The starting design is a nanobody, modelled against a largely helical site on a gene transfer agent family protein from Sphingomonadales.

Target sequence: MSGAVNSARGEAALELGGETLRLRPSFAALVAAEEEPGPLFELVDRAADGKLSLSDIAALFWHCLVDPPGGLTREALGEAIVEAGLAKLSPVLRGILKQILGGR

Starting nanobody: QVQLVESGGGLVQPGGSLRLSCAASGFILVFKPISWVRQAPGEGFEWVSSINLLDLIKDGDSAKGRFTTSRDDAKNTLYLQMSNLQPEDTGVYYCATEKSASSGTEYESWGQGTQVTVSS

Predicted starting complex, target first:
């Protein structure tokens, strides 16, 4: 059952390198994410203004991971994001950002 | 290199409809705030609408109730569905990327434009 998403809990699926990663913007995940790119308000504003950086995206995905595969590192996640291409990941990213703005 | 190409303009009668397209290349459209802007003959530029990564759409006064902005992320293409067109809608329609999701005050890249003519 690993890899199954629960949309009622606000989970999303991120397809990278043949893996299906589960993401959930939980309170703990968002607090942790704020320590890197800064306040979520500012992150969402940067996203709306077309100023979201690759490091912002990687940090957001990293801190929202739920039960990631053993051995997945922050660096490996970042490399997989580049390999997959940002266009492919934009629907997942948008979904998380909308949850941050509008709640569950 | 960044490129924006508008199409879909033409001659229509008052009350008619047109669908404009803006095909983007050289960048990922969904990550950039982008606007429809128009210029009537002999006038300055008028902001029509914009859309950003979050699918937040803002409409200018001329677009409200008549025009619908959308984007197809897979085709890297922006659309403007225009209905109930009137002669005052005549002009060249451009798509342009913005420096921020604002009401069309600063632009980075422009297309060549597509002519819309509303005439009996």
């Amino acid at each position: 059952m690993s890899g199954a998403v629960n949309s009622a809990r606000g989970e999303a699926a991120l397809e990278l390198g043949g893996e299906t990663l589960r993401l959930r913007p939980s309170f703990a995940a968002l607090v942790a994410a704020e320590e890197e790119p800064g306040p979520l308000f500012e992150l969402v504003d940067r996203a709306a203004d077309g100023k979201l950086s690759l490091s912002d995206i990687a940090a957001l995905f990293w801190h929202c991971l739920v039960d990631p595969p053993g051995g997945l590192t922050r660096e490996a996640l970042g490399e997989a994001i580049v390999e997959a291409g940002l266009a492919k990941l934009s629907p997942v990213l948008r979904g998380i950002l909308k949850q941050i703005l509008g709640g569950r | 290199q960044v490129q924006l190409v508008e199409s879909g303009g033409g001659l229509v009668q008052p009350g008619g409809s047109l669908r404009l397209s803006c095909a983007a290349s050289g960048f990922i459209l969904v990550f950039k705030p982008i606007s429809w802007v128009r210029q009537a003959p002999g006038e300055g530029f008028e902001w029509v609408s914009s859309i950003n990564l979050l699918d937040l759409i803002k409409d200018g006064d001329s677009a409200k109730g008549r025009f619908t902005t959308s984007r197809d992320d897979a085709k890297n293409t922006l659309y403007l569905q225009m209905s109930n067109l009137q002669p005052e809608d005549t002009g060249v329609y451009y798509c342009a990327t913005e420096k921020s999701a604002s009401s069309g005050t600063e632009y980075e890249s422009w297309g060549q434009g597509t002519q819309v003519t509303v005439s009996s």

Residues are numbered sequentially along each chain, without an antibody numbering scheme. All structures and binding changes here are computed predictions, not measurements.

In CDR1, the binder's Ile28 rests on the target's Leu86 and Ala87, Phe31 on Leu86, Ser90 and Leu93, and Pro33 on Asp49 and Gly50. In CDR2, Asn52, Leu53 and Leu54 cover the target's Ala47, Ala48 and Leu97, while Asp55 forms salt bridges with its Arg94 and Lys98. The framework's Asp73 also pairs with Arg94, with the binder's like-charged Arg71 nearby. Each round edits the running best, initially this design.

Round 1 changes Ile28 to Arg and Ser100 to Asn, making predicted binding much weaker. The variant cannot be placed reliably. Ser100 had no stable contact, but Ile28 lay against the target's Leu86 and Ala87, a nonpolar surface that plausibly suits a charged side chain poorly. The starting design stays.

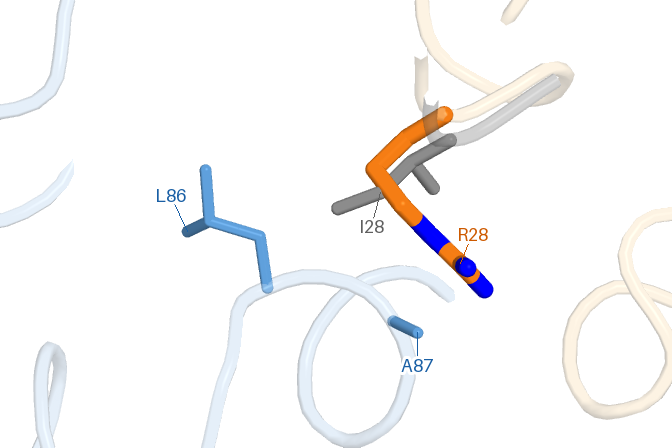
Ile28 to Arg beside Leu86 and Ala87, with the old side chain gray, the new one orange and target residues blue. Throughout, dashed lines are the polar contacts of just the one model drawn; the text goes by what most predictions agree on, which may be fewer bonds.

Round 2 tries Phe31 to Tyr and Leu53 to Phe, which the model expects to improve binding. Tyr31 keeps the old ring's contacts and adds a hydrogen bond to the backbone of the target's Leu86. Phe53 keeps Leu53's contact with Ala47 and backbone hydrogen bond to Arg94, and spreads across the target's Ser90, Leu93, Arg94 and Leu97. Either gain could outweigh the contacts lost at Gly50 and Ala48. Both edits enter the running best.

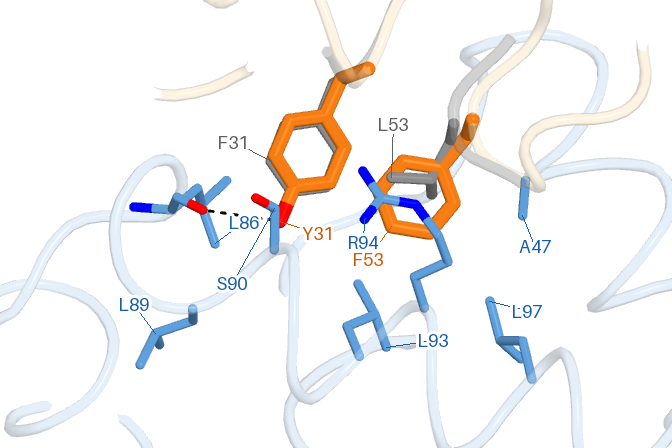
Phe31 to Tyr and Leu53 to Phe, with the target's Ala47, Leu86, Ser90, Leu93, Arg94 and Leu97.

Here is the call for round 3, Pro33 to Gln and Leu54 to Asp: predicted binding is sharply down. No dependable pose emerges. Pro33 sat against the target's Asp49 and Leu54 against its Leu97. Burying a carboxylate beside leucine is costly, and losing proline may loosen CDR1, so neither is cleared of blame. Both are dropped.

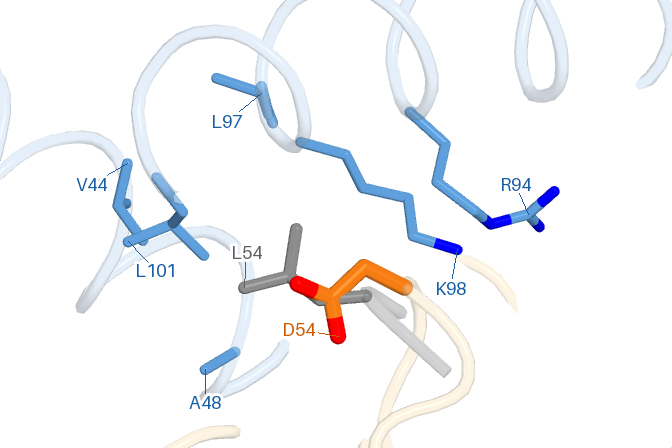
Leu54 to Asp, laid onto the earlier design's pose, near the target's Ala48, Leu97 and Leu101.

In round 4, Lys32 to Gln and Leu56 to Asp make predicted binding stronger. Neither old residue held a lasting contact; now Gln32 just grazes the target's Gly50, and Asp56 still has no partner. The contacts do not explain the gain, although a more negative binder might suit the target's Arg94 and Lys98. Both edits are carried forward.

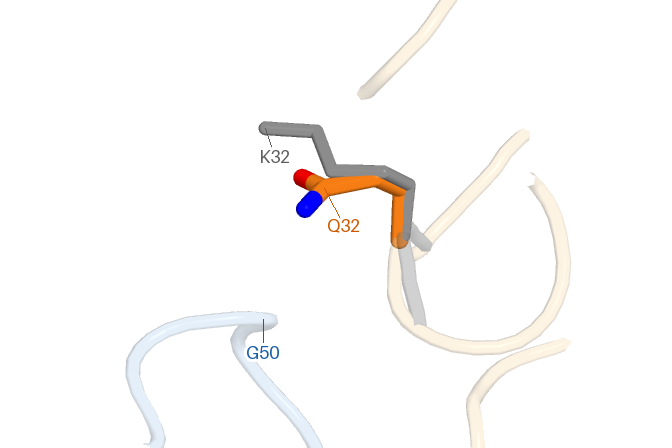
Lys32 to Gln beside the target's Gly50.

Round 5 brings Leu54 to Tyr and Ser102 to Thr, which probably make no difference to modelled binding. Tyr54 reaches beyond Leu97 to the target's Val44, Ala47, Ala48, Lys98 and Leu101, and hydrogen-bonds to Val44's backbone. However, the binder's Phe53 loses Ser90 and Leu97, its Asn52 loses Ala48, and Thr102 gives up serine's faint touch on Asp49. Gains and losses appear to cancel, and the running best is unchanged.

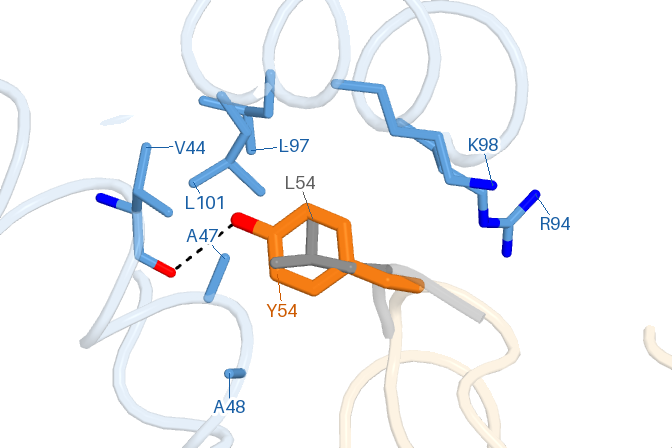
Leu54 to Tyr among the target's Val44, Ala47, Ala48, Leu97, Lys98 and Leu101.

For round 6, Val30 to Pro and Ser100 to Lys, the prediction is that binding is up. Lys100 settles against the target's Asp49, which serine only brushed; the charges are complementary, though no salt bridge appears. Pro30, like valine, only skims Ser90 and Arg94, but may stiffen the loop. The binder's Asp73 gains a hydrogen bond to Ser90, while its Ala101 loses one to Asp49. The pair joins the running best.

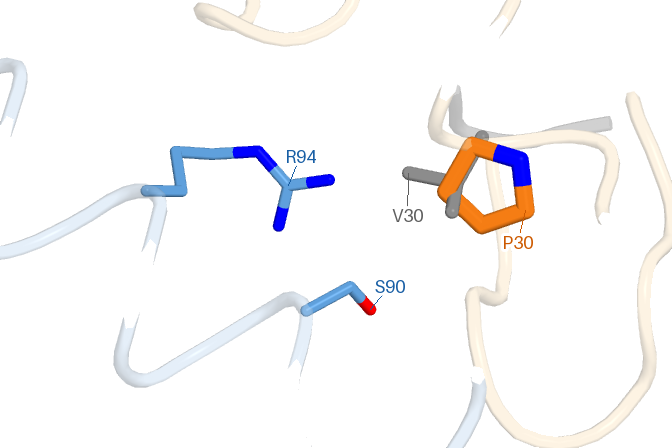
Val30 to Pro near the target's Ser90 and Arg94.

In round 7, Tyr31 to Met and Pro33 to Ile make predicted binding far weaker. Met31 reaches the target's Ile57 and keeps Leu86 and Leu93, but loses Ser90 and the hydrogen bond to Leu86. Ile33 still meets Asp49. The contacts gained in round 6 by the binder's Asp73 and Lys100 also disappear, suggesting the disturbance spreads. Neither edit is kept.

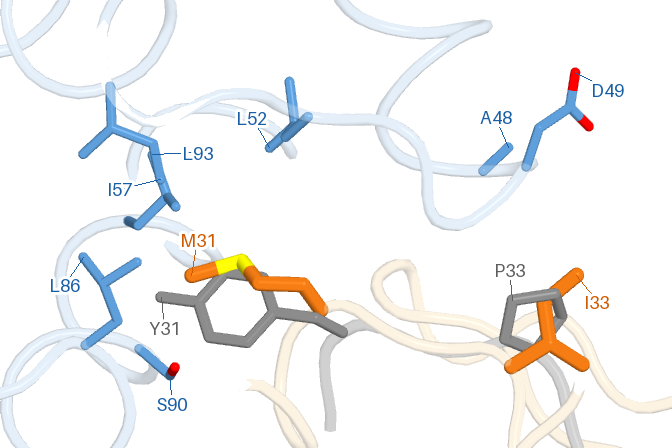
Tyr31 to Met and Pro33 to Ile, with the target's Asp49, Ile57, Leu86, Ser90 and Leu93.

Round 8, Pro33 to Met and Phe53 to Met, is expected to impair binding greatly. Met33 leaves the target's Asp49 and only grazes Ala48, and the binder's Lys100 loses Asp49 too. Met53 retains most of the ring's contacts but misses Leu97. Flexible chains may fill these places less well than rings do. The running best stands.

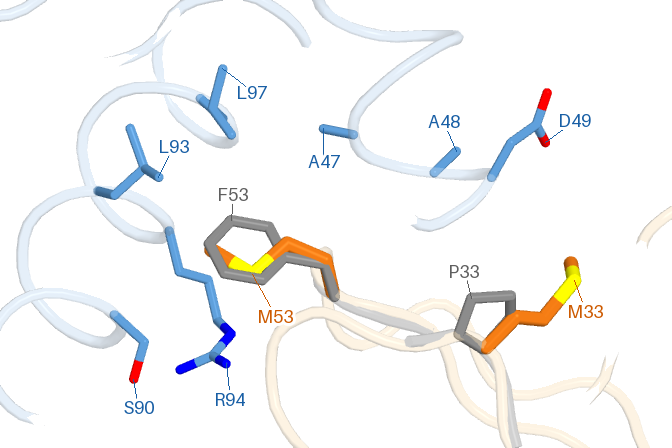
Phe53 to Met and Pro33 to Met, with the target's Ala47, Ala48, Asp49, Leu93 and Leu97.

The call for round 9, Pro33 to Ile and Asp55 to Gln, is that computed binding falls steeply. Ile33 preserves the contact with the target's Asp49. Gln55 still lies against Arg94 but, being neutral, cannot keep the salt bridge. That is the clearest loss, though Ile33 also featured in round 7's decline and may contribute. Both are discarded.

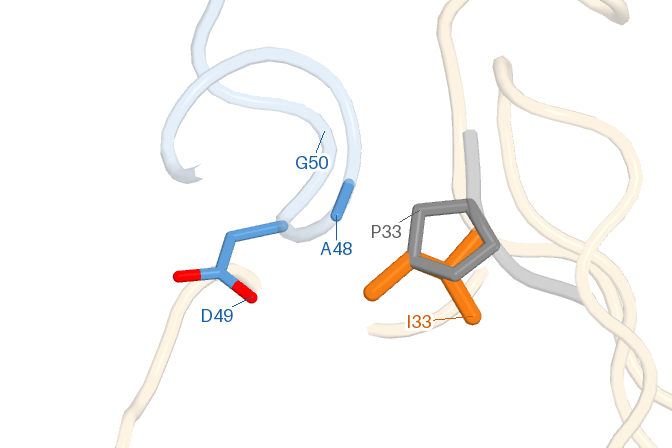
Pro33 to Ile beside the target's Ala48, Asp49 and Gly50.

In round 10, Pro30 to Ser and Asp55 to Gly make predicted binding weaker. Ser30 is as peripheral as proline was, while Gly55 gives up both the salt bridge and the packing with the target's Arg94. The binder's Asp73 also loses its hydrogen bond to Ser90. Lost charge pairing and looser loops are both plausible causes, and the edits are set aside.

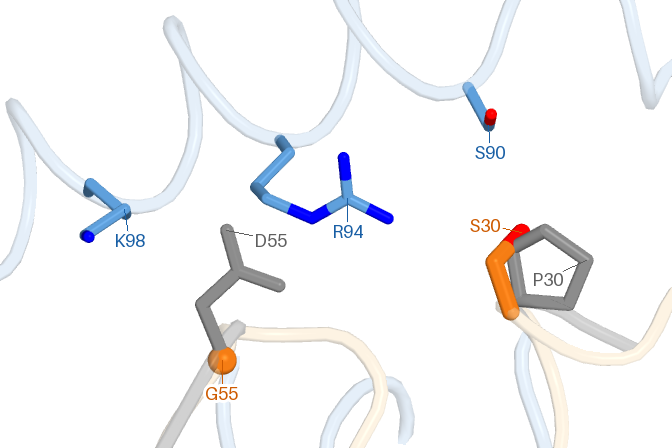
Pro30 to Ser and Asp55 to Gly, with the target's Ser90, Arg94 and Lys98.

Round 11 restores two starting residues, Tyr31 to Phe and Gln32 to Lys, and probably impairs modelled binding. Phe31 covers the same target surface but has no hydroxyl to offer Leu86's backbone. Lys32 grazes Gly50 just as glutamine did. The binder's Asp55 gains a salt bridge to Lys98, while its Lys100 loses Asp49. The result fits a useful tyrosine hydroxyl without isolating it. Tyr31 and Gln32 stay.

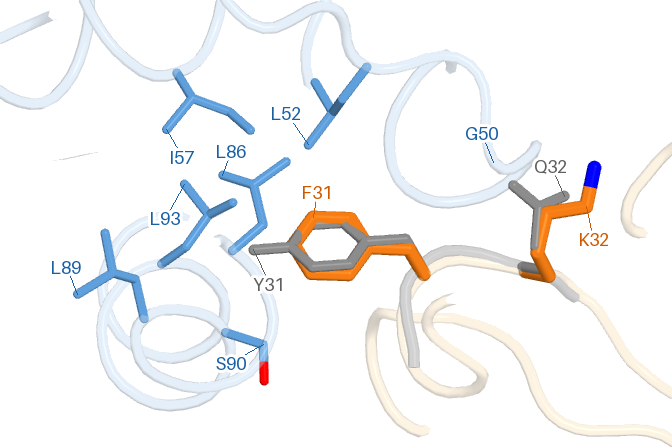
Tyr31 to Phe and Gln32 to Lys, with the target's Gly50, Leu86, Ser90 and Leu93.

For round 12, Leu54 to His and Asp55 to Asn, predicted binding is far down. The model finds no convincing placement. Leu54 had rested on the target's Ala48 and Leu97, and Asp55 had paired with Arg94. Asparagine keeps aspartate's shape without its charge, and histidine is more polar than leucine, so both contacts may suffer. Neither edit survives.

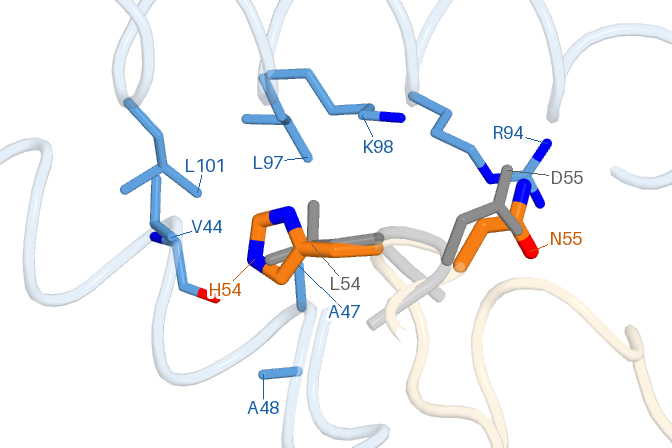
Leu54 to His and Asp55 to Asn, laid onto the earlier design's pose, near the target's Ala48, Arg94 and Leu97.

In round 13, Asn52 to His and Lys100 to Gly make predicted binding weaker. His52 meets the target's Ala48 as asparagine did, whereas Gly100 keeps only a glancing contact with Asp49. Losing lysine's reach and charge is the more visible explanation, although histidine's bulk could matter too. The running best holds.

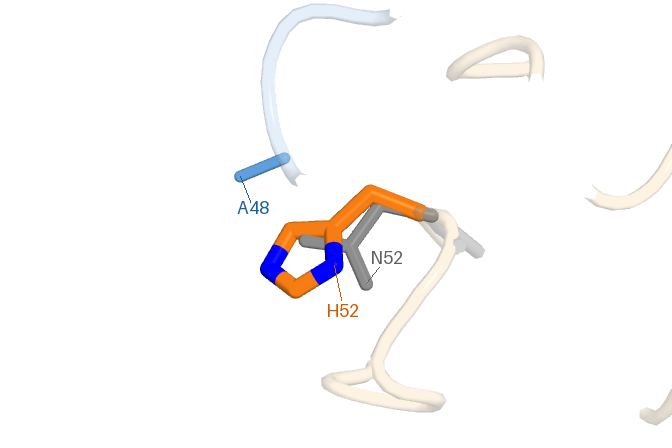
Asn52 to His beside the target's Ala48.

Round 14 tests Ile28 to Val and Asp55 to Phe, which the model expects to impair binding severely. The shorter Val28 holds the target's Ala87 but no longer reaches Leu86. Phe55 lies against Arg94 without a salt bridge, and the binder's Asp73 loses its bond to Ser90. As in round 9, touching the arginine seems no substitute for pairing with its charge. Both edits are dropped.

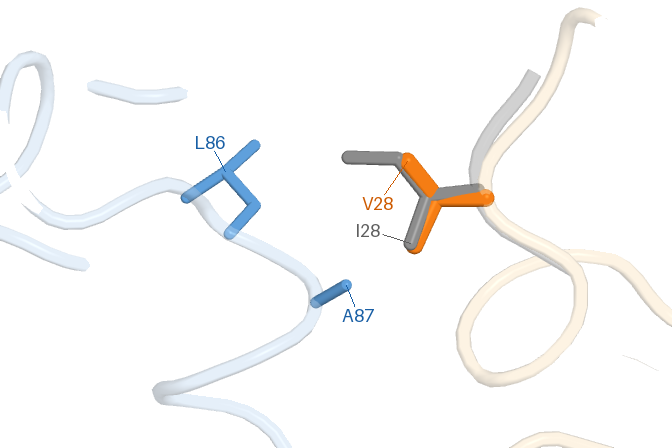
Ile28 to Val beside the target's Leu86 and Ala87.

The call for round 15, Tyr31 to Trp and Leu54 to Phe, is a large drop in predicted binding. Trp31 extends to the target's Leu52 and Ile57 and trades the hydrogen bond to Leu86 for one to Ser90. Phe54 spreads as widely as Tyr54 did, and again the binder's Phe53 and Asn52 lose contacts, suggesting crowding. Since round 5 came out level, tryptophan or the missing hydroxyl at position 54 may explain the difference. Neither edit is adopted.

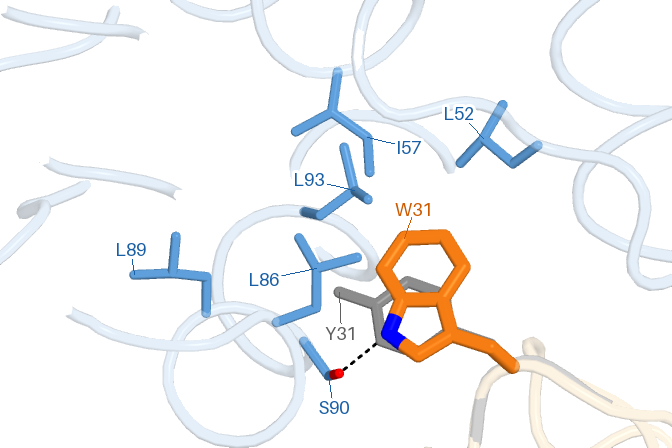
Tyr31 to Trp among the target's Leu52, Ile57, Leu86, Ser90 and Leu93.

In round 16, Asn52 to Ile and Phe53 to Val make predicted binding much weaker. The pose is too uncertain to read new contacts. Valine is probably too short to span the target's Ala47, Leu93 and Leu97 as Phe53 did, and isoleucine may fit awkwardly where Asn52 met Ala48. The running best remains.

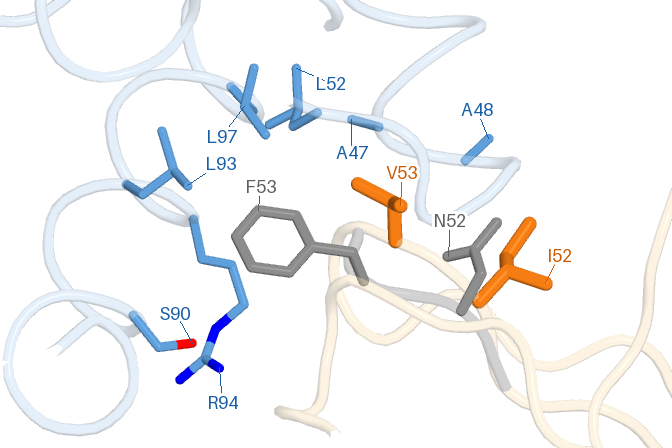
Phe53 to Val and Asn52 to Ile, with the target's Ala47, Ala48, Leu93 and Leu97.

Round 17, Pro30 to Glu and Pro33 to Gly, probably impairs modelled binding. Glu30 turns proline's light touch into a hydrogen bond with the target's Ser90 and a salt bridge with Arg94, and the binder's Asp55 gains one with Lys98. But Gly33 loses Asp49, and Asp73 loses its bond to Ser90. Removing both prolines may cost more in loop order than the new bonds repay. The edits are not kept.

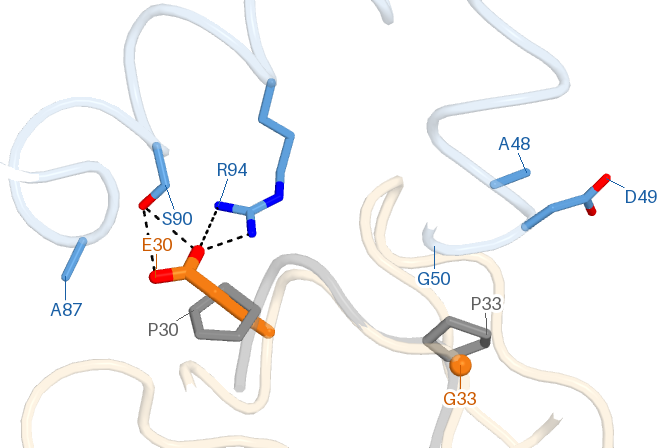
Pro30 to Glu and Pro33 to Gly, with the target's Asp49, Ser90 and Arg94.

The overall best is the round 6 design, carrying Pro30, Tyr31, Gln32, Phe53, Asp56 and Lys100. It is predicted to bind far better than the start, with a confidently modelled interface.

Final nanobody: QVQLVESGGGLVQPGGSLRLSCAASGFILPYQPISWVRQAPGEGFEWVSSINFLDDIKDGDSAKGRFTTSRDDAKNTLYLQMSNLQPEDTGVYYCATEKKASSGTEYESWGQGTQVTVSS

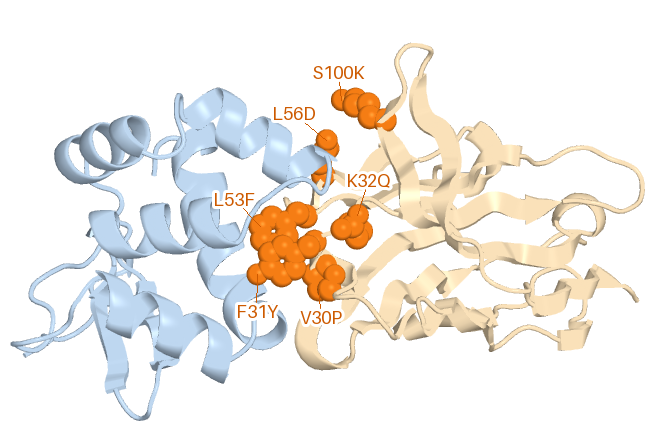
The whole final complex, target pale blue and binder pale orange, with side chains that differ from the start as orange spheres.

For this target, the predictions favor a closely fitted nonpolar core with acidic residues beside it, though paired edits leave each position's share uncertain. The binder does best with Ile28 and Tyr31 over the target's Leu86, the tyrosine hydroxyl reaching its backbone, and with Phe53 spanning Ala47, Leu93 and Leu97. Leucine suffices at binder position 54, where tyrosine brings no net gain. The target's Arg94 is best met by the carboxylates of Asp55 and Asp73, and its Asp49 by Pro33 and Lys100. Asn52 is worth keeping against the target's Ala48, as are Pro30, Gln32 and Asp56, despite their faint or absent contacts.

The predictions argue against replacing Pro33, neutralizing Asp55, putting charge at positions 28 or 54, shrinking Phe53, or exchanging Tyr31 for methionine or tryptophan. A side chain that adds contacts offers little here if its neighbors lose theirs.